Researcher: The target is a MarR family transcriptional regulator from bacteria: MTTNQLALENQLCFSLYRASRLVTRTYHDLLEKLNLTYPQYLVMLVLWEKEEVGMKELAARLDLDSGTLTPLIKRLTSLGLLTKSRDPQDERRAVLTLTPEGKKLREKAQSIPQEIYSICATEGVDLHQLKVELDRISEQLSG

The starting design is an 88-residue minibinder: SSARRELELRAFDTALSYFYSDLGGYPYSRDDHDQAAALVMEFYDRYVDGTLSFDRFNVDEFTAGQGDDVRALFSAFFAAFLDYIARH

Here is the predicted structure of the unmutated complex.
């Protein structure tokens, strides 16, 4: 039998696309307990590390432009999880700071990584190594 | 009402989640995505300050003057917003 290079089952990029969609749906169900969407959760992950971050640094961490993040930040501010202010040393720079409510939410989020791991775990699949390889591909494609 | 406002904010958050996913934003340029985010921001701000009526909202008028891809991105966001409201 000849391998068809154009067959959908042979397309790596479709496998990545499909896996991303399925994982995002899984996060949606898990994150309902926190009242967060997946993009909101990604922002919170950065703020839980640093408690304060500049808008440009956050955008770079999430591989987005700063302007693209603005509606997401507005919603998180409206939810009372972070505040946006100006850097006193440079009023053109926006700084994002975790609120006490945002800090408290971190404790409810502690179970999410293990819950995702339990759902995704499959005999013979090393999820840590998979992440390493996906990050290498992403770095190659971003330049 | 409070119940209606909560539904609309959930619809916004759901549509916004789609806007950031590859389903909502792929295969658009980063500049088009950023320009569409400005429209999403304006939509939200008008809703919050009470100057937006969903019954009379005309996406073609709202996105007039934008490039086709920016208009498509915003229209996909708004379609997801309306779909959520229709199902709940």
């Amino acid at each position: 039998m000849t391998t068809n290079q154009l067959a959908l089952e042979n397309q790596l990029c479709f496998s990545l696309y499909r896996a991303s969609r399925l994982v995002t749906r899984t996060y949606h169900d898990l994150l309902e307990k926190l009242n967060l969407t997946y993009p909101q959760y990604l922002v919170m992950l950065v703020l839980w590390e640093k408690e304060e971050v500049g808008m440009k640094e956050l955008a770079a961490r999430l591989d987005l432009d700063s302007g693209t993040l603005t509606p997401l930040i507005k919603r998180l501010t409206s939810l009372g999880l972070l505040t946006k202010s100006r850097d006193p040393q440079d009023e053109r720079r926006a700084v994002l700071t975790l609120t006490p409510e945002g800090k408290k939410l971190r404790e409810k989020a502690q179970s999410i990584p293990q819950e995702i791991y339990s759902i995704c775990a499959t005999e013979g699949v090393d999820l840590h190594q998979l992440k390493v390889e996906l990050d290498r591909i992403s770095e190659q494609l971003s330049g | 009402s409070s119940a209606r406002r909560e539904l609309e904010l959930r619809a916004f958050d759901t549509a916004l989640s789609y806007f950031y996913s590859d389903l909502g934003g792929y295969p658009y340029s980063r500049d088009d995505h950023d320009q569409a985010a400005a429209l999403v921001m304006e939509f939200y701000d008008r809703y919050v300050d009470g100057t937006l009526s969903f019954d009379r909202f005309n996406v073609d008028e709202f996105t007039a003057g934008q490039g086709d891809d920016v208009r498509a991105l915003f229209s996909a966001f708004f379609a997801a917003f309306l779909d959520y409201i229709a199902r709940h």

How does it sit?

Modeller: Every structure and outcome here is predicted, not measured. The binder's first two helices cover a largely helical patch around target Pro39, Thr68, Pro71 and Leu72. Flanking it are the target's acidic loop residues Asp63 and Asp65 and its basic Lys74 and Arg75. Each trial is compared with the baseline, the best design so far.

Researcher: Should Met41Tyr be avoided?

Modeller: Yes, predicted binding drops sharply. Met41, in the binder's second helix, rests against target Thr70, Pro71 and Lys74. With tyrosine no reliable pose emerges, perhaps because the rigid ring is too bulky.

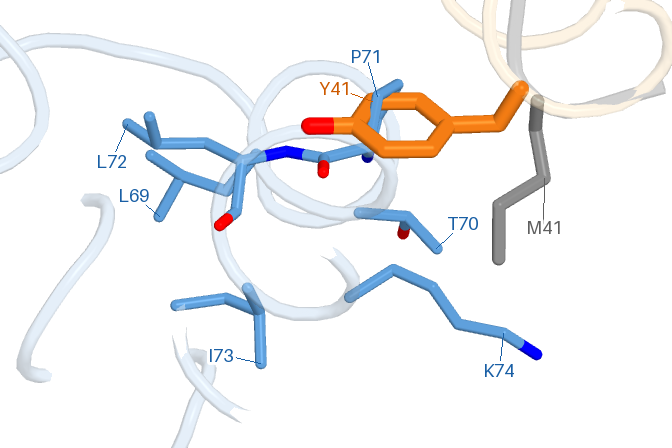
Met41Tyr overlaid on the earlier pose, with the old side chain gray, the new one orange and target residues Leu69 to Lys74 blue. Dashes in these pictures mark polar contacts in a single prediction; a bond that most other predictions lack is treated as absent in the text.

Researcher: If Asp45Tyr were made, would binding suffer?

Modeller: Yes, it is predicted to suffer badly. Binder Asp45, a turn further along, forms a salt bridge with target Lys74. The variant cannot be placed confidently, which suggests that the charge pairing matters.

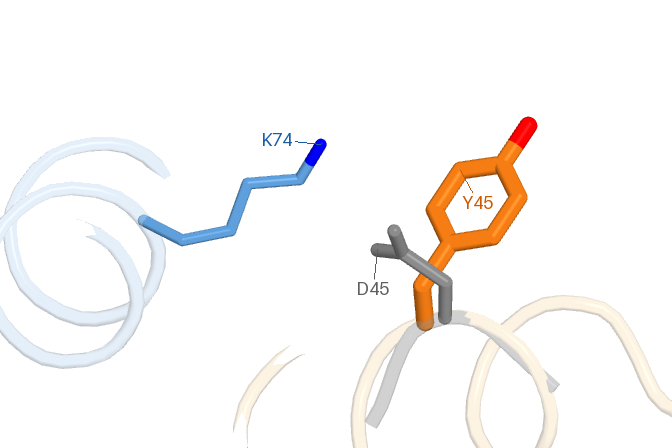
Asp45Tyr overlaid on the earlier pose, beside target Lys74.

Researcher: Is the Leu16Phe variant going to bind worse?

Modeller: Yes, far worse in the prediction. Leu16, in the binder's first helix, makes hydrophobic contact with target Pro71 and Leu72. Phenylalanine leaves the pose uncertain and may not fit that space.

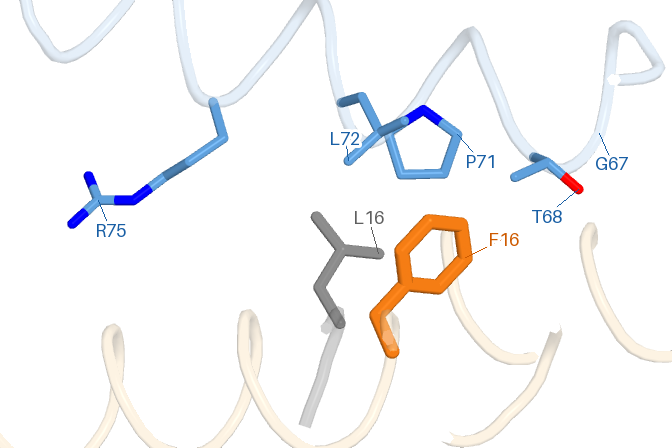
Leu16Phe with target Pro71, Leu72 and Arg75.

Researcher: Summarise the binding consequence of Ala37Val.

Modeller: Reduced binding is predicted. Ala37, in the binder's second helix, touches target Thr68 and Pro71, while valine keeps only Pro71. The pose shifts: binder Leu16 leaves target Leu72, binder Tyr20 leaves target Leu64, and binder Arg30 loses its hydrogen bond to target Asp63, although binder Asp13 gains packing against target Arg75. The branched side chain probably crowds a close approach.

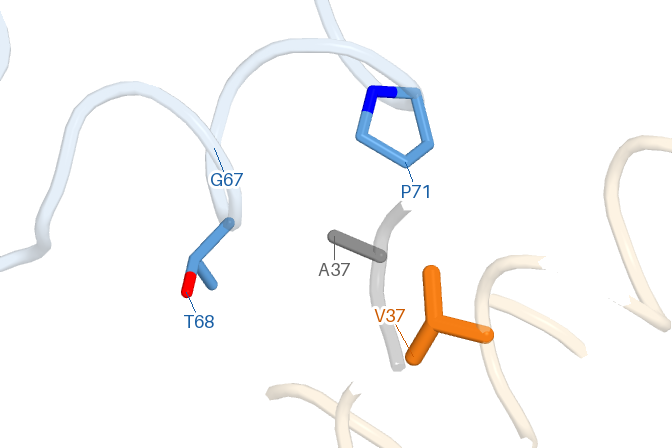
Ala37Val with target Gly67, Thr68 and Pro71.

Researcher: Should Phe54Val be avoided?

Modeller: Yes, modelled binding falls steeply. Phe54 lies in a binder loop with no consistent target contact, yet the variant has no dependable pose. Contacts don't explain this; the ring may support the binder's own fold.

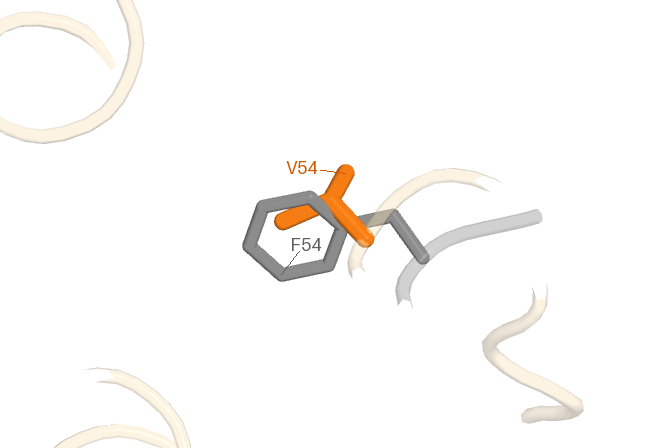
Phe54Val, with no target residue near enough to draw.

Researcher: If Asp13Tyr were made, would binding suffer?

Modeller: Yes, a large loss is expected. From the first helix, binder Asp13 hydrogen-bonds to target Gln40 and pairs with the charge of target Arg75. Tyrosine yields no convincing pose, plausibly because a large neutral ring cannot fill both roles.

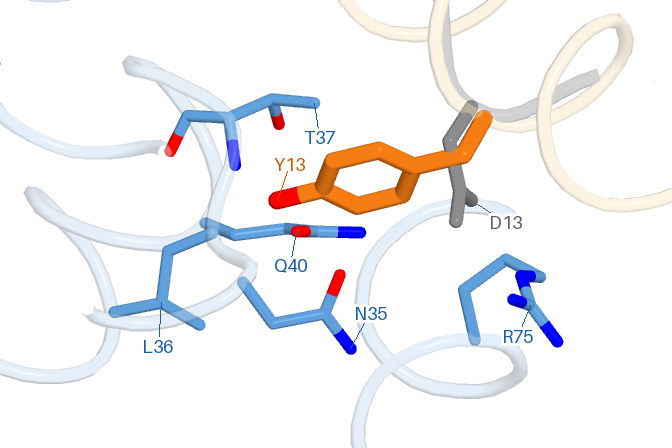
Asp13Tyr overlaid on the earlier pose, near target Thr37, Gln40 and Arg75.

Researcher: Is the Arg30Thr variant going to bind worse?

Modeller: Yes, much worse, as computed. Arg30, in the binder's second helix, forms salt bridges with target Asp63 and Asp65, hydrogen-bonds to the Asp63 backbone and leans on target Leu64. Short, neutral threonine presumably cannot replace this, and the pose becomes unreliable.

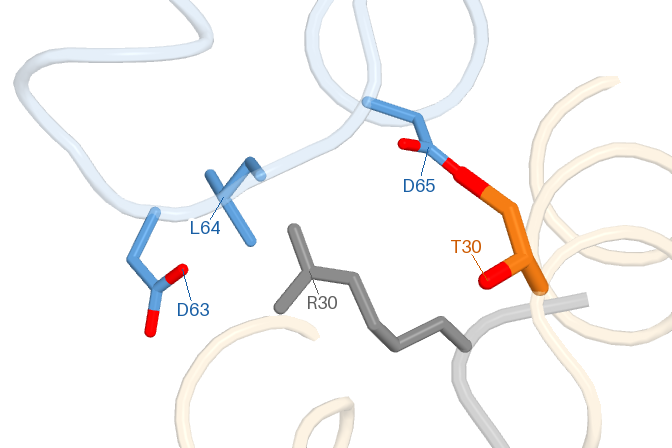
Arg30Thr with target Asp63, Leu64 and Asp65.

Researcher: Summarise what Leu23Lys does to binding.

Modeller: Predicted binding is greatly reduced. Leu23, in a binder loop, lies against target Tyr17 and Arg21. The variant has no clear placement, possibly because it trades a hydrophobic contact for a positive charge near that arginine.

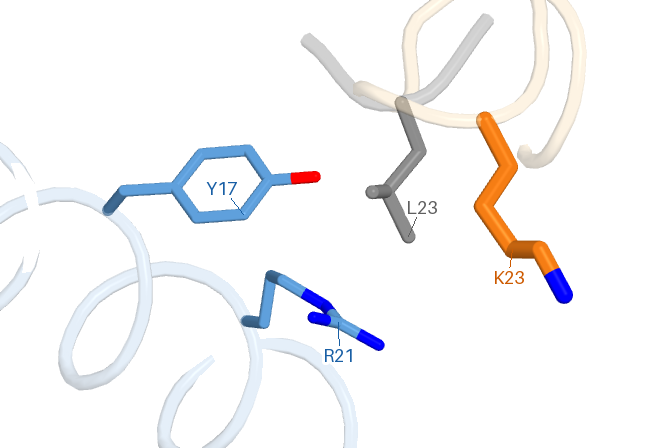
Leu23Lys overlaid on the earlier pose, near target Tyr17 and Arg21.

Researcher: Should Asp34Arg be avoided?

Modeller: No, it boosts predicted binding and joins the baseline. Asp34, in the binder's second helix, hydrogen-bonds to target Gly67 and Thr68 but sits close to the negative target Asp65. Arginine keeps only packing against Gly67, so relief of charge repulsion seems to outweigh the lost hydrogen bonds.

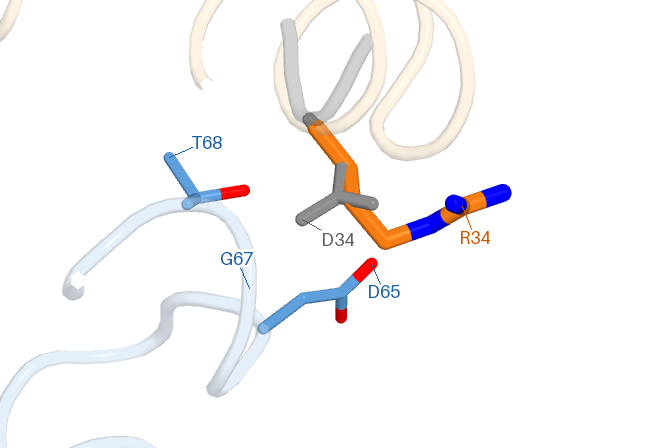
Asp34Arg with target Asp65, Gly67 and Thr68.

Researcher: If Met41Asn were made, would binding suffer?

Modeller: No, it is expected to hold about steady, and the baseline keeps methionine. Asparagine gives up target Thr70 and Pro71 but still touches target Lys74 and adds a hydrogen bond to it. The gain and losses may roughly cancel.

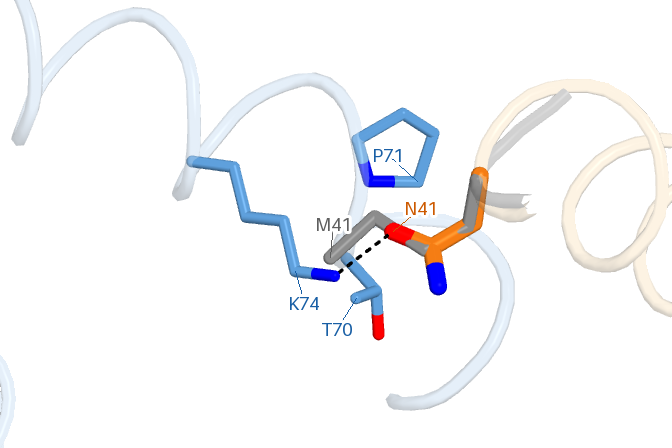
Met41Asn with target Thr70, Pro71 and Lys74.

Researcher: Is the Tyr44Glu variant going to bind worse?

Modeller: Yes, worse in the model. Tyr44, in the binder's second helix, lies against target Lys74 and Arg75 and hydrogen-bonds to the latter. Glutamate stays on Lys74 and forms a salt bridge there, but loses Arg75. The new charge pair apparently cannot replace a ring spanning both.

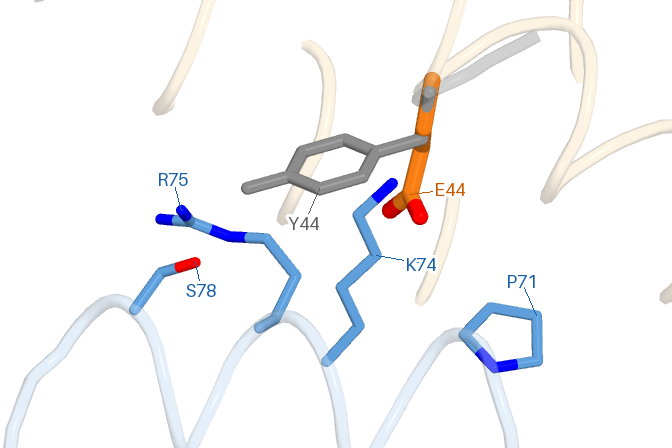
Tyr44Glu with target Pro71, Lys74, Arg75 and Ser78.

Researcher: Summarise the binding consequence of Ser21Met.

Modeller: Enhanced binding is predicted, and the substitution is carried forward alongside Asp34Arg. Ser21, in the binder's first helix, has no lasting target contact. Methionine reaches target Tyr38 and Pro39, probably extending the hydrophobic interface over their rings.

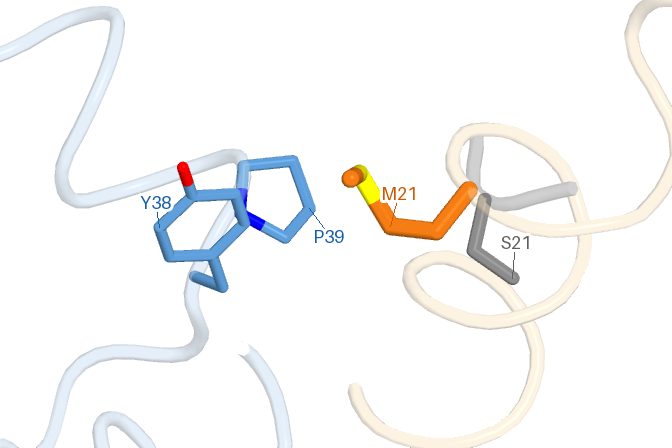
Ser21Met with target Tyr38 and Pro39.

Researcher: Should Tyr44Arg be avoided?

Modeller: Yes, computed binding drops heavily. Where tyrosine rests on target Lys74 and Arg75, arginine would bring another positive charge. Repulsion is a likely cause, though there is no trustworthy pose to inspect.

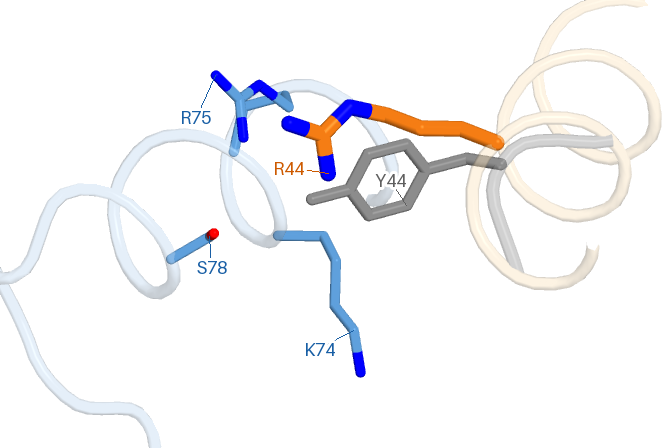
Tyr44Arg overlaid on the earlier pose, near target Lys74, Arg75 and Ser78.

Researcher: If Arg30Gly were made, would binding suffer?

Modeller: Yes, predicted binding would suffer. Glycine loses arginine's hold on target Asp63, Leu64 and Asp65. Elsewhere, binder Asp22 gains a salt bridge with target Arg21, and binder Tyr44 a hydrogen bond to target Ser78, but these seem insufficient to compensate.

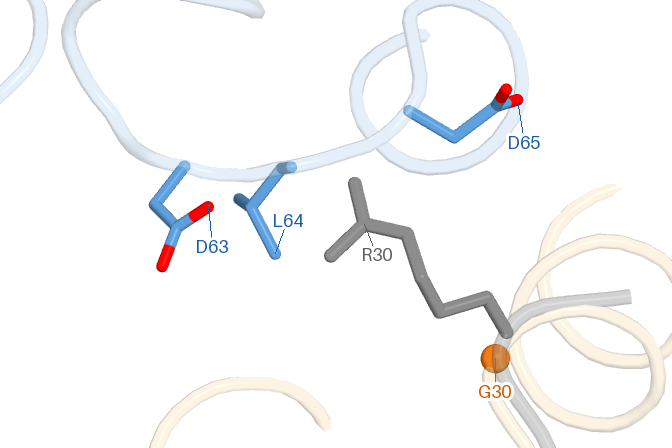
Arg30Gly with target Asp63, Leu64 and Asp65.

Researcher: Is the Met41Ser variant going to bind worse?

Modeller: No, better in the prediction, so it becomes the baseline. Serine loses target Thr70, keeps Pro71 and hydrogen-bonds to Lys74, while binder Tyr44 gains a hydrogen bond to target Ser78. Asparagine also bonds to that lysine but loses the proline, so serine's advantage may lie in managing both with little bulk.

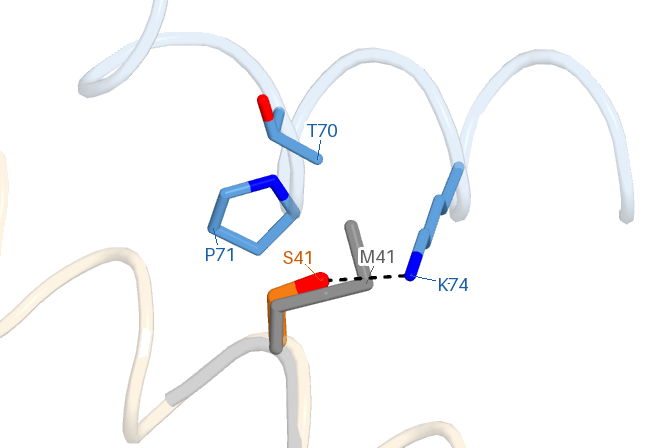
Met41Ser with target Thr70, Pro71 and Lys74.

Researcher: Summarise what Ser17Glu does to binding.

Modeller: Modelled binding is essentially unaltered, so the baseline stands. Ser17, in the binder's first helix, touches target Thr37 and Pro39. Glutamate keeps both and adds a hydrogen bond to the backbone of target Tyr38. The cost of drawing a charge partly out of water may offset that bond.

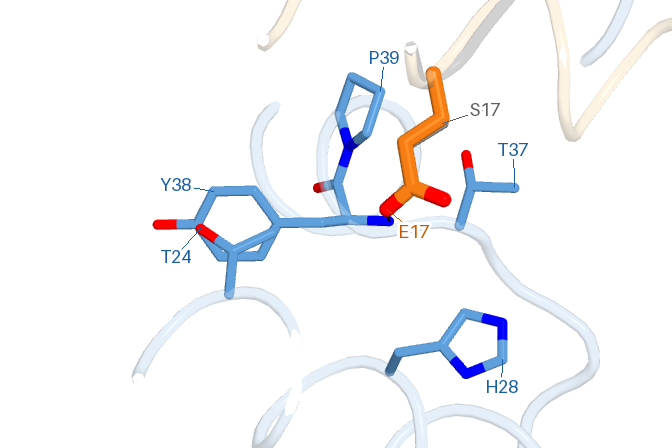
Ser17Glu with target Thr37, Tyr38 and Pro39.

Researcher: Which design is best overall?

Modeller: The one combining Ser21Met, Asp34Arg and Met41Ser. It ranks far above the start, with a confidently predicted interface: SSARRELELRAFDTALSYFYMDLGGYPYSRDDHRQAAALVSEFYDRYVDGTLSFDRFNVDEFTAGQGDDVRALFSAFFAAFLDYIARH

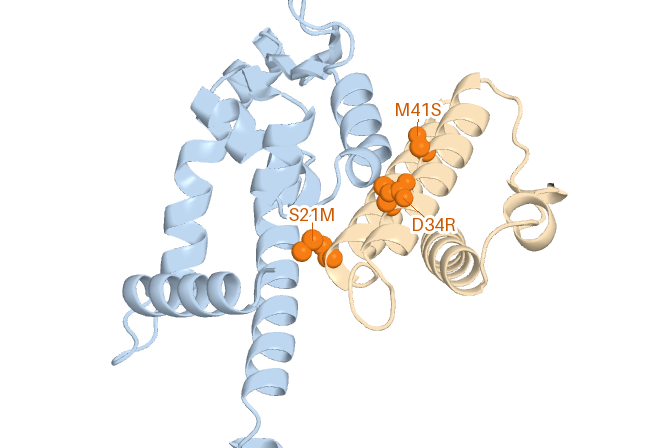
The final complex, with the target pale blue, the binder pale orange and the side chains that differ from the start as orange spheres.

Researcher: What does this target want from a binder?

Modeller: The predictions favor a snug centre flanked by complementary charges. Binder Leu16 and a small Ala37 fit against target Pro71, while hydrophobic Met21 on the binder covers target Tyr38 and Pro39. Binder Tyr20 also makes broad contact, though no trial tests it.

Facing the target's acidic loop, they favor arginine at binder positions 30 and 34. Facing target Lys74 and Arg75, they favor the binder's acidic Asp13 and Asp45, aromatic Tyr44 and small, polar Ser41.

They disfavor extra bulk at binder positions 16 and 37, tyrosine at 13, 41 or 45, shortening Arg30, and placing like charges together. Phe54 in the binder is worth keeping despite lying off the interface, and an added hydrogen bond or salt bridge does not by itself ensure better predicted binding.